# Side-chain changes in a minibinder against a helix-turn-helix protein

The target was a helix-turn-helix domain-containing protein from the Terrabacteria group.

Target sequence: MPQRFLQLADVCEVLNISSSQAYALVRSGDLPAIRIGGRGQWRVEASELESFIQRKYSETREFVTSNPYAGVEAEPDSV

Starting binder sequence: SFFRKAREKELRAEHRARLEAIIKEAGLSVPVDSLLNEDGSLNIDAGEEEVESEETFVAFIDAHDDFKRQLAALN

Structure prediction before any mutation:
């Protein structure tokens, strides 16, 4: 059955990031997560991970739009 | 391929020793094998369950990331 809640290792695989990066995302609250069990294991709802991804697409689009890459404009020969 | 397999074996042994050192330093009584996946990498969820210290858990995470990076560099 599809998992509704993901472990940190799953987040690493989905986002292709390190364990340190995944931990930082949940620890900072940038990726909403819950702590569950006696020791507070991290769990990320799949819908929250999808929302996080869409938010990153939107943020990146805003950044790219607001900060055009100079190399995309034609570079004149300086001679 | 023979030299890559030999180096991989060395990296796996080093990774295991590093995890054992973290376990010993933290005063944990768990066997290192209980924290490992079949491929010798750290099972992050199992490691999180066995520690009460965020510092120790982060040490496990750093060791795991280092191992994965070193292993990927062989490919």
């Amino acid at each position: 059955m599809p998992q509704r809640f993901l472990q940190l290792a799953d987040v690493c695989e989905v986002l292709n990031i390190s364990s340190s990066q995944a931990y930082a995302l949940v620890r900072s609250g940038d990726l909403p997560a819950i702590r569950i069990g006696g020791r507070g294991q991290w769990r990320v709802e799949a819908s929250e991970l999808e929302s996080f991804i869409q938010r990153k697409y939107s943020e990146t689009r805003e950044f790219v739009t607001s900060n055009p890459y100079a190399g995309v404009e034609a570079e004149p020969d300086s001679v | 391929s023979f030299f890559r397999k030999a180096r991989e074996k060395e990296l796996r042994a080093e990774h295991r020793a590093r995890l054992e050192a973290i376990i010993k330093e933290a005063g944990l009584s768990v066997p290192v094998d209980s924290l490992l996946n079949e491929d010798g990498s750290l099972n992050i969820d199992a490691g999180e369950e066995e520690v009460e210290s965020e510092e120790t858990f982060v040490a496990f995470i750093d060791a795991h990331d280092d191992f994965k990076r070193q292993l990927a560099a062989l490919n």

All structures and outcomes here were predicted rather than measured, and real binding may differ.

## Variant 1: Glu48Asp and Asp62Thr

Glu48Asp with Asp62Thr ranked lower than the starting design, which remained the running best. In binder helix 2, Glu48 had touched target Gln41 and hydrogen-bonded to target Trp42. In helix 3, Asp62 had hydrogen-bonded to target Ser20. The variant could not be placed reliably, so neither the shorter acid nor the lost charge could be singled out.

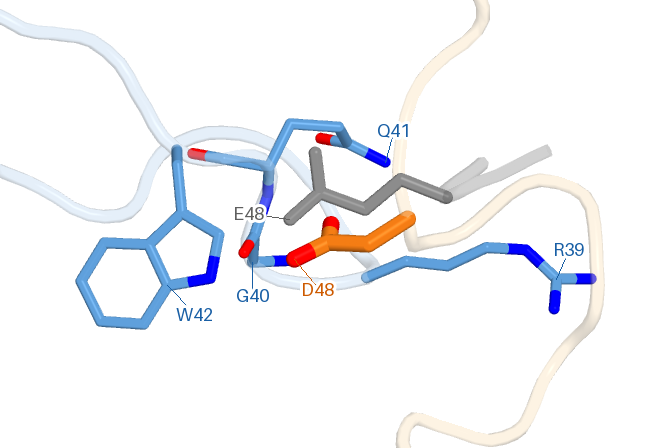
Glu48Asp overlaid on the earlier pose near target Gln41 and Trp42, with the old side chain gray, the new one orange and target residues blue. These views use one predicted model apiece and draw its polar contacts as dashes; the description keeps to bonds found in a majority of the models.

## Variant 2: Glu52Leu and Phe57His

Together, Glu52Leu and Phe57His ranked far lower and were dropped. Binder loop residue Glu52 had only grazed target Arg39, whereas Phe57 in helix 3 had rested against target Leu8 and Tyr23. A smaller, more polar histidine may have suited that hydrophobic patch poorly, but the new pose was uncertain and neither change was tested alone.

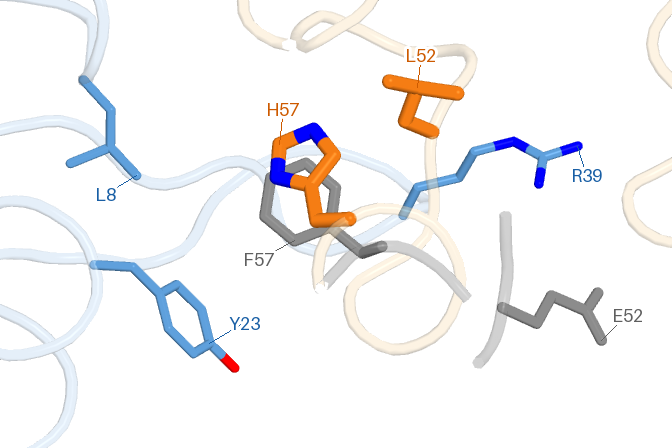
Phe57His and Glu52Leu with target Leu8, Tyr23 and Arg39.

## Variant 3: Ile44Met

Ile44Met left the ranking about level and was not kept. The longer side chain in helix 2 retained target Leu8 and reached target Ser19. Meanwhile, binder Glu48 traded part of its contact with target Gln41 and Trp42 for Tyr23, so gains and losses may have cancelled.

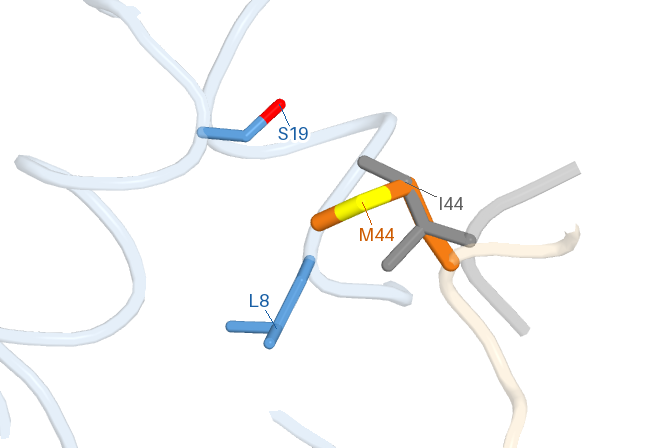
Ile44Met beside target Leu8 and Ser19.

## Variant 4: Ile61Leu

With Ile61Leu, the design ranked far higher and became the running best. Like isoleucine, this helix 3 leucine lay against target Ser19, Ser20 and Tyr23, but its backbone also hydrogen-bonded to Ser19. Moving the side-chain branch away from the backbone may have let the helix sit better. Elsewhere, binder Glu50 gained a salt bridge to target Arg39, while binder Glu48 and Glu49 lost some hydrogen bonding.

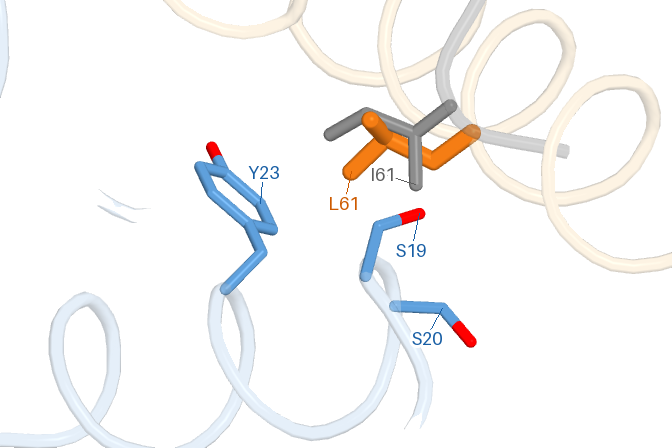
Ile61Leu with target Ser19, Ser20 and Tyr23.

## Variant 5: Val58Met and Asp65His

Val58Met plus Asp65His, both in helix 3, ranked far below the running best. Val58 had touched target Tyr23, and Asp65 had hydrogen-bonded to the backbone and side chains of target Ser19 and Ser20. Those serines begin a helix, where exposed amides suit a carboxylate. Losing that cap was a plausible cost, although no dependable pose emerged and the methionine may have contributed.

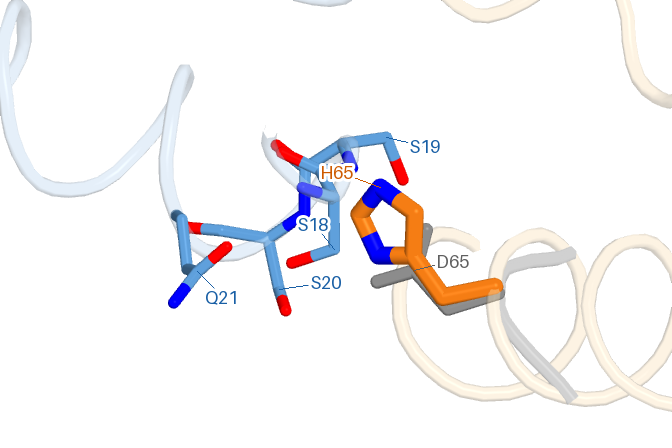
Asp65His overlaid on the earlier pose near target Ser18, Ser19, Ser20 and Gln21.

## Variant 6: Glu49Phe and Asp65Ser

Combining Glu49Phe with Asp65Ser sent the design far lower in rank. Glu49 in helix 2 had formed a salt bridge with target Arg35 and touched target Arg39. Phenylalanine cannot pair charges, and serine is shorter than the aspartate that reached the target serines. Either loss could have mattered, and the new contacts remained unresolved.

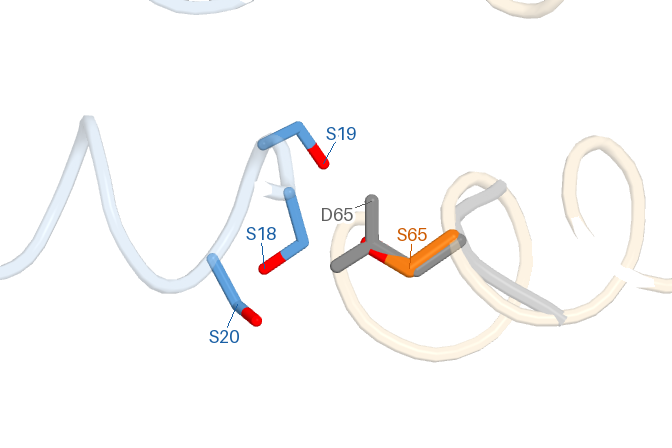
Asp65Ser superimposed on the earlier pose beside target Ser18, Ser19 and Ser20.

## Variant 7: Asp45Trp

Asp45Trp ranked far lower. The helix 2 aspartate had lain against target Gln7 and Gln41 and formed a salt bridge with target Arg43. No trustworthy arrangement was predicted for the variant, but a bulky neutral ring would forfeit that bridge and might crowd the site.

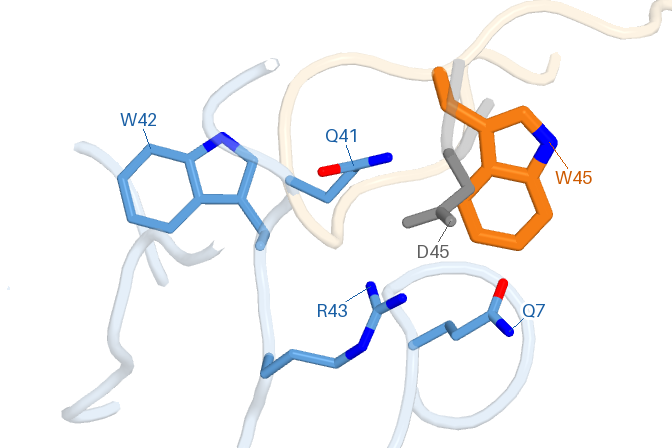
Asp45Trp overlaid on the earlier pose among target Gln7, Gln41, Trp42 and Arg43.

## Variant 8: Asp65Gln

On its own, Asp65Gln ranked far below the running best. Glutamine can hydrogen-bond, but it is longer than aspartate and uncharged. Although its placement was uncertain, the result suggested that polarity alone did not satisfy target Ser19 and Ser20.

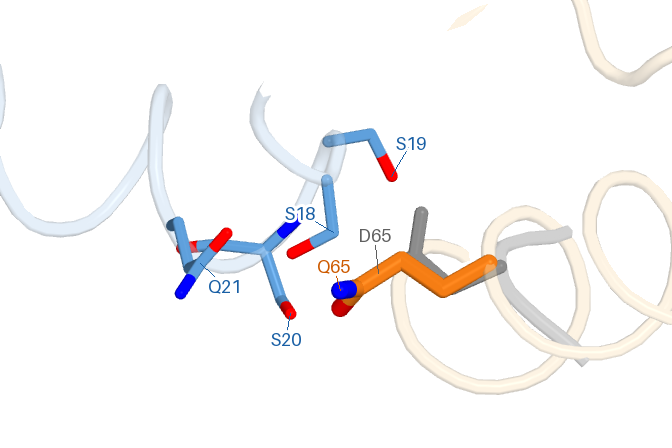
Asp65Gln laid over the earlier pose near target Ser18, Ser19, Ser20 and Gln21.

## Variant 9: Asp65Leu

The Asp65Leu variant also ranked far lower. Leucine roughly resembles aspartate in shape, but its side chain cannot hydrogen-bond to target Ser19 and Ser20. That probably explained the drop, though the model settled on no clear complex.

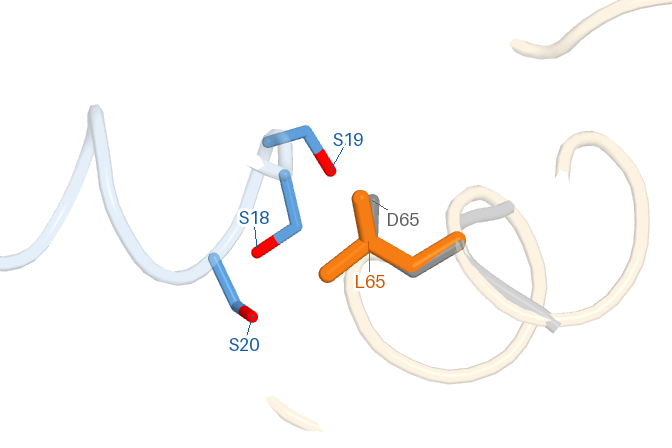
Asp65Leu overlaid on the earlier pose beside target Ser18, Ser19 and Ser20.

## Variant 10: Asp45Tyr and Glu49Tyr

A far lower rank followed from Asp45Tyr with Glu49Tyr. These helix 2 acids had paired with target Arg43 and Arg35, respectively. Neutral rings presumably matched this basic surface less well, but they could not be located reliably or judged separately.

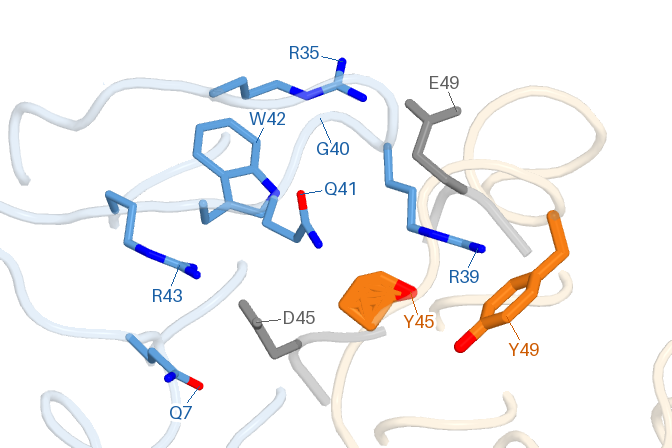
Asp45Tyr and Glu49Tyr superimposed on the earlier pose near target Arg35, Arg39, Gln41 and Arg43.

## Variant 11: Val51Ala

Val51Ala ranked higher and joined Leu61 in the running best. This binder loop valine had made no consistent target contact, and alanine only brushed target Arg39. Binder Glu48 regained its hydrogen bond to the backbone of target Trp42, but other contacts disappeared, including the bridge from binder Glu50 to target Arg39. These shifts did not clearly explain the gain.

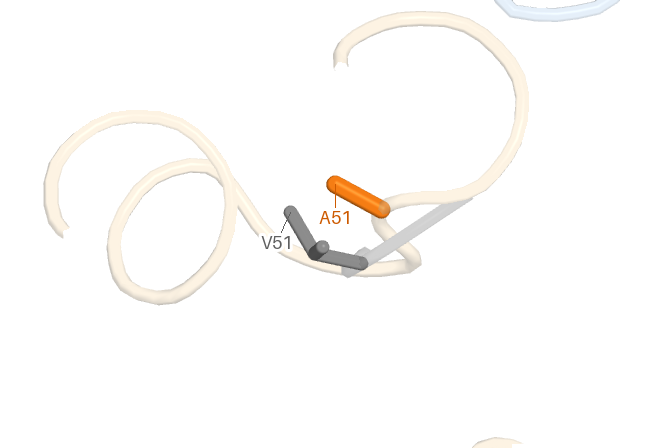
Val51Ala, with no target residue close enough to draw.

## Variant 12: Ile44Pro

Ile44Pro placed the design far lower. Isoleucine had rested against target Leu8 and Ala9, whereas the proline variant had no reliable docking position. Proline restricts the backbone and lacks an amide hydrogen, so it may have distorted helix 2 as well as reducing hydrophobic contact.

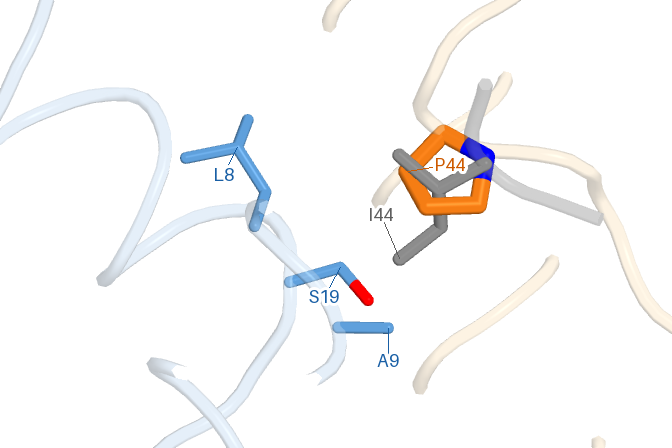
Ile44Pro with target Leu8, Ala9 and Ser19.

## Variant 13: Phe57Trp

After Phe57Trp, the design ranked far lower. Both rings lay against target Tyr23, so the contacts did not account for the difference. The larger indole may have fitted less comfortably between binder helix 3 and the target.

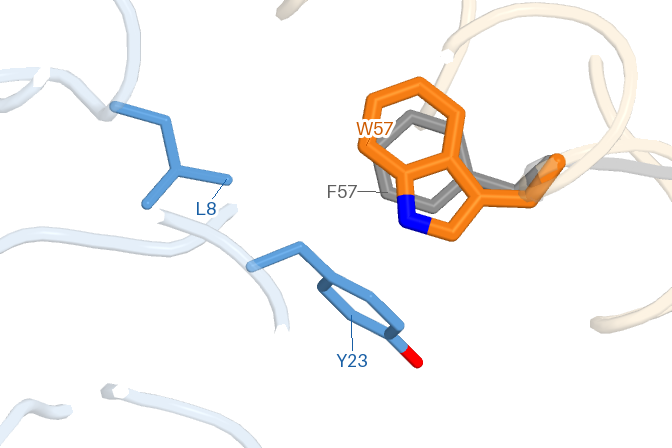
Phe57Trp beside target Leu8 and Tyr23.

## Variant 14: Ile44Met and Glu48Gln

Ile44Met with Glu48Gln ranked higher, and both changes entered the running best. Met44 kept target Leu8 and Ala9 and added Ser19. Gln48 still touched target Gln41 but gave up the contacts with target Trp42. Methionine alone had been neutral in an earlier background, so the gain could have come from glutamine, the pairing or the altered surroundings.

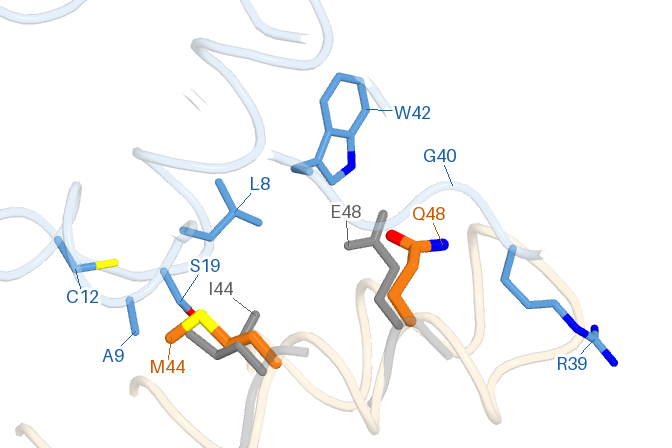
Glu48Gln and Ile44Met with target Leu8, Ala9, Ser19 and Trp42.

## Variant 15: Leu61Tyr

Leu61Tyr ranked far below the running best. Tyrosine preserved the backbone hydrogen bond to target Ser19 and the packing against Ser19 and Tyr23. Binder Met44 reached target Cys12, while binder Asp45 lost its backbone hydrogen bond to target Gln41. Such modest shifts hardly explained the drop, though the ring may have been too bulky.

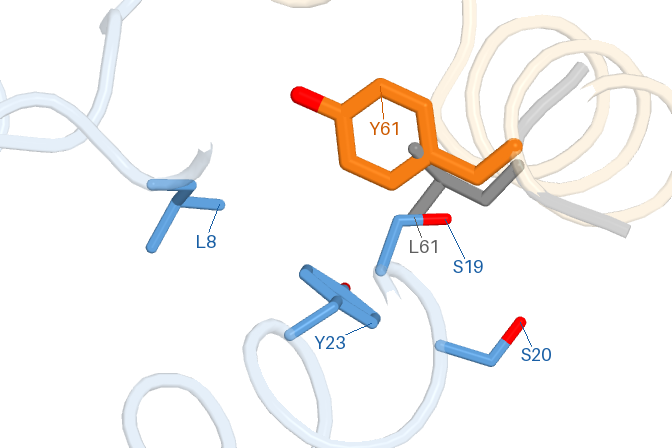
Leu61Tyr among target Leu8, Ser19, Ser20 and Tyr23.

## Variant 16: Gln48Asp

Gln48Asp ranked about the same and was not carried forward. In place of glutamine's contact with target Gln41, aspartate formed a salt bridge with target Arg35, hydrogen bonds to Tyr23 and Trp42, and backbone hydrogen bonds with Arg39 and Gly40. Binder Glu54, however, lost its hold on target Tyr23, which may have helped offset those gains.

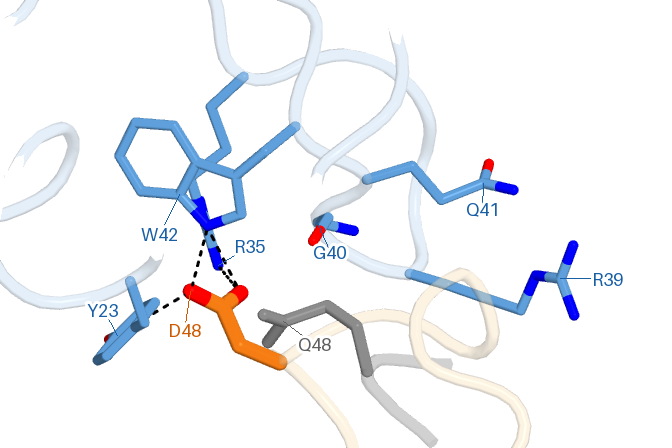
Gln48Asp with target Tyr23, Arg35, Arg39, Gly40, Gln41 and Trp42.

## Variant 17: Glu25Lys

The ranking was essentially unchanged by Glu25Lys, and the running best stood. Neither residue at this helix 1 position made lasting contact with the target, which probably explained why reversing the charge mattered so little.

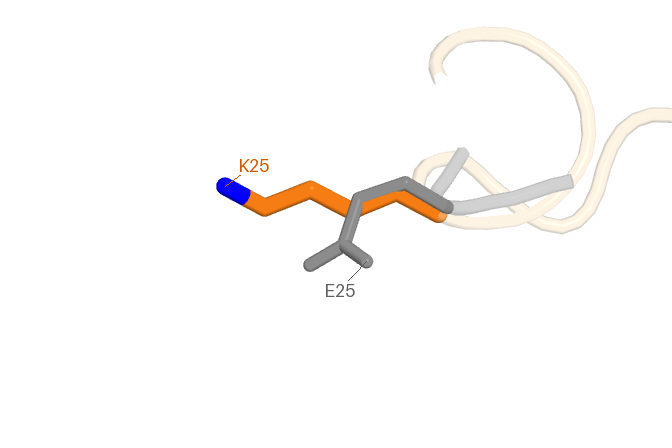
Glu25Lys, with no target residue near enough to show.

## The final design and what the target favors

Variant 14 was the best overall. It carried Ile44Met, Glu48Gln, Val51Ala and Ile61Leu, ranked far higher than the start and had a confidently predicted interface.

Final binder sequence: SFFRKAREKELRAEHRARLEAIIKEAGLSVPVDSLLNEDGSLNMDAGQEEAESEETFVAFLDAHDDFKRQLAALN

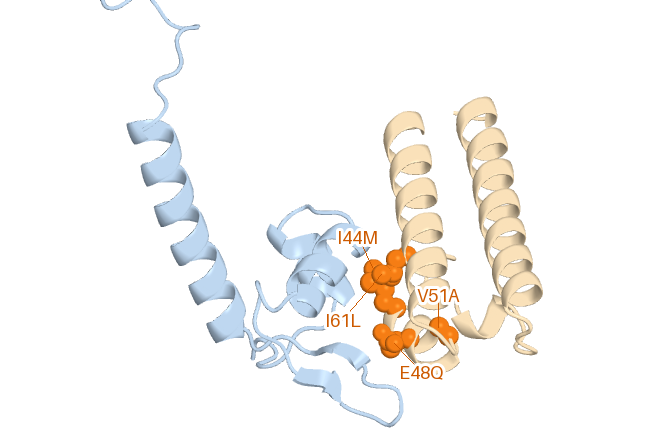
The final complex, with the target pale blue, the binder pale orange and side chains that differ from the start as orange spheres.

In binder helix 3, the predictions favored Asp65 capping the target helix at Ser19 and Ser20, and hydrophobic Phe57, Val58 and Leu61 around target Tyr23. Leucine at 61 ranked far above both isoleucine and tyrosine. Alongside these, binder Glu54 paired with target Arg27, and binder Asp62 hydrogen-bonded to target Ser20.

In helix 2, they favored methionine or isoleucine at 44 against target Leu8 and Ala9, Asp45 facing target Arg43, and probably an acid at 49 near target Arg35 and Arg39. Binder position 48 accepted glutamine or aspartate in the final background, and loop position 51 did better with alanine than valine.

The predictions argued against proline at binder position 44, larger aromatics at 45, 57 or 61, and replacing Asp65, even with another polar residue.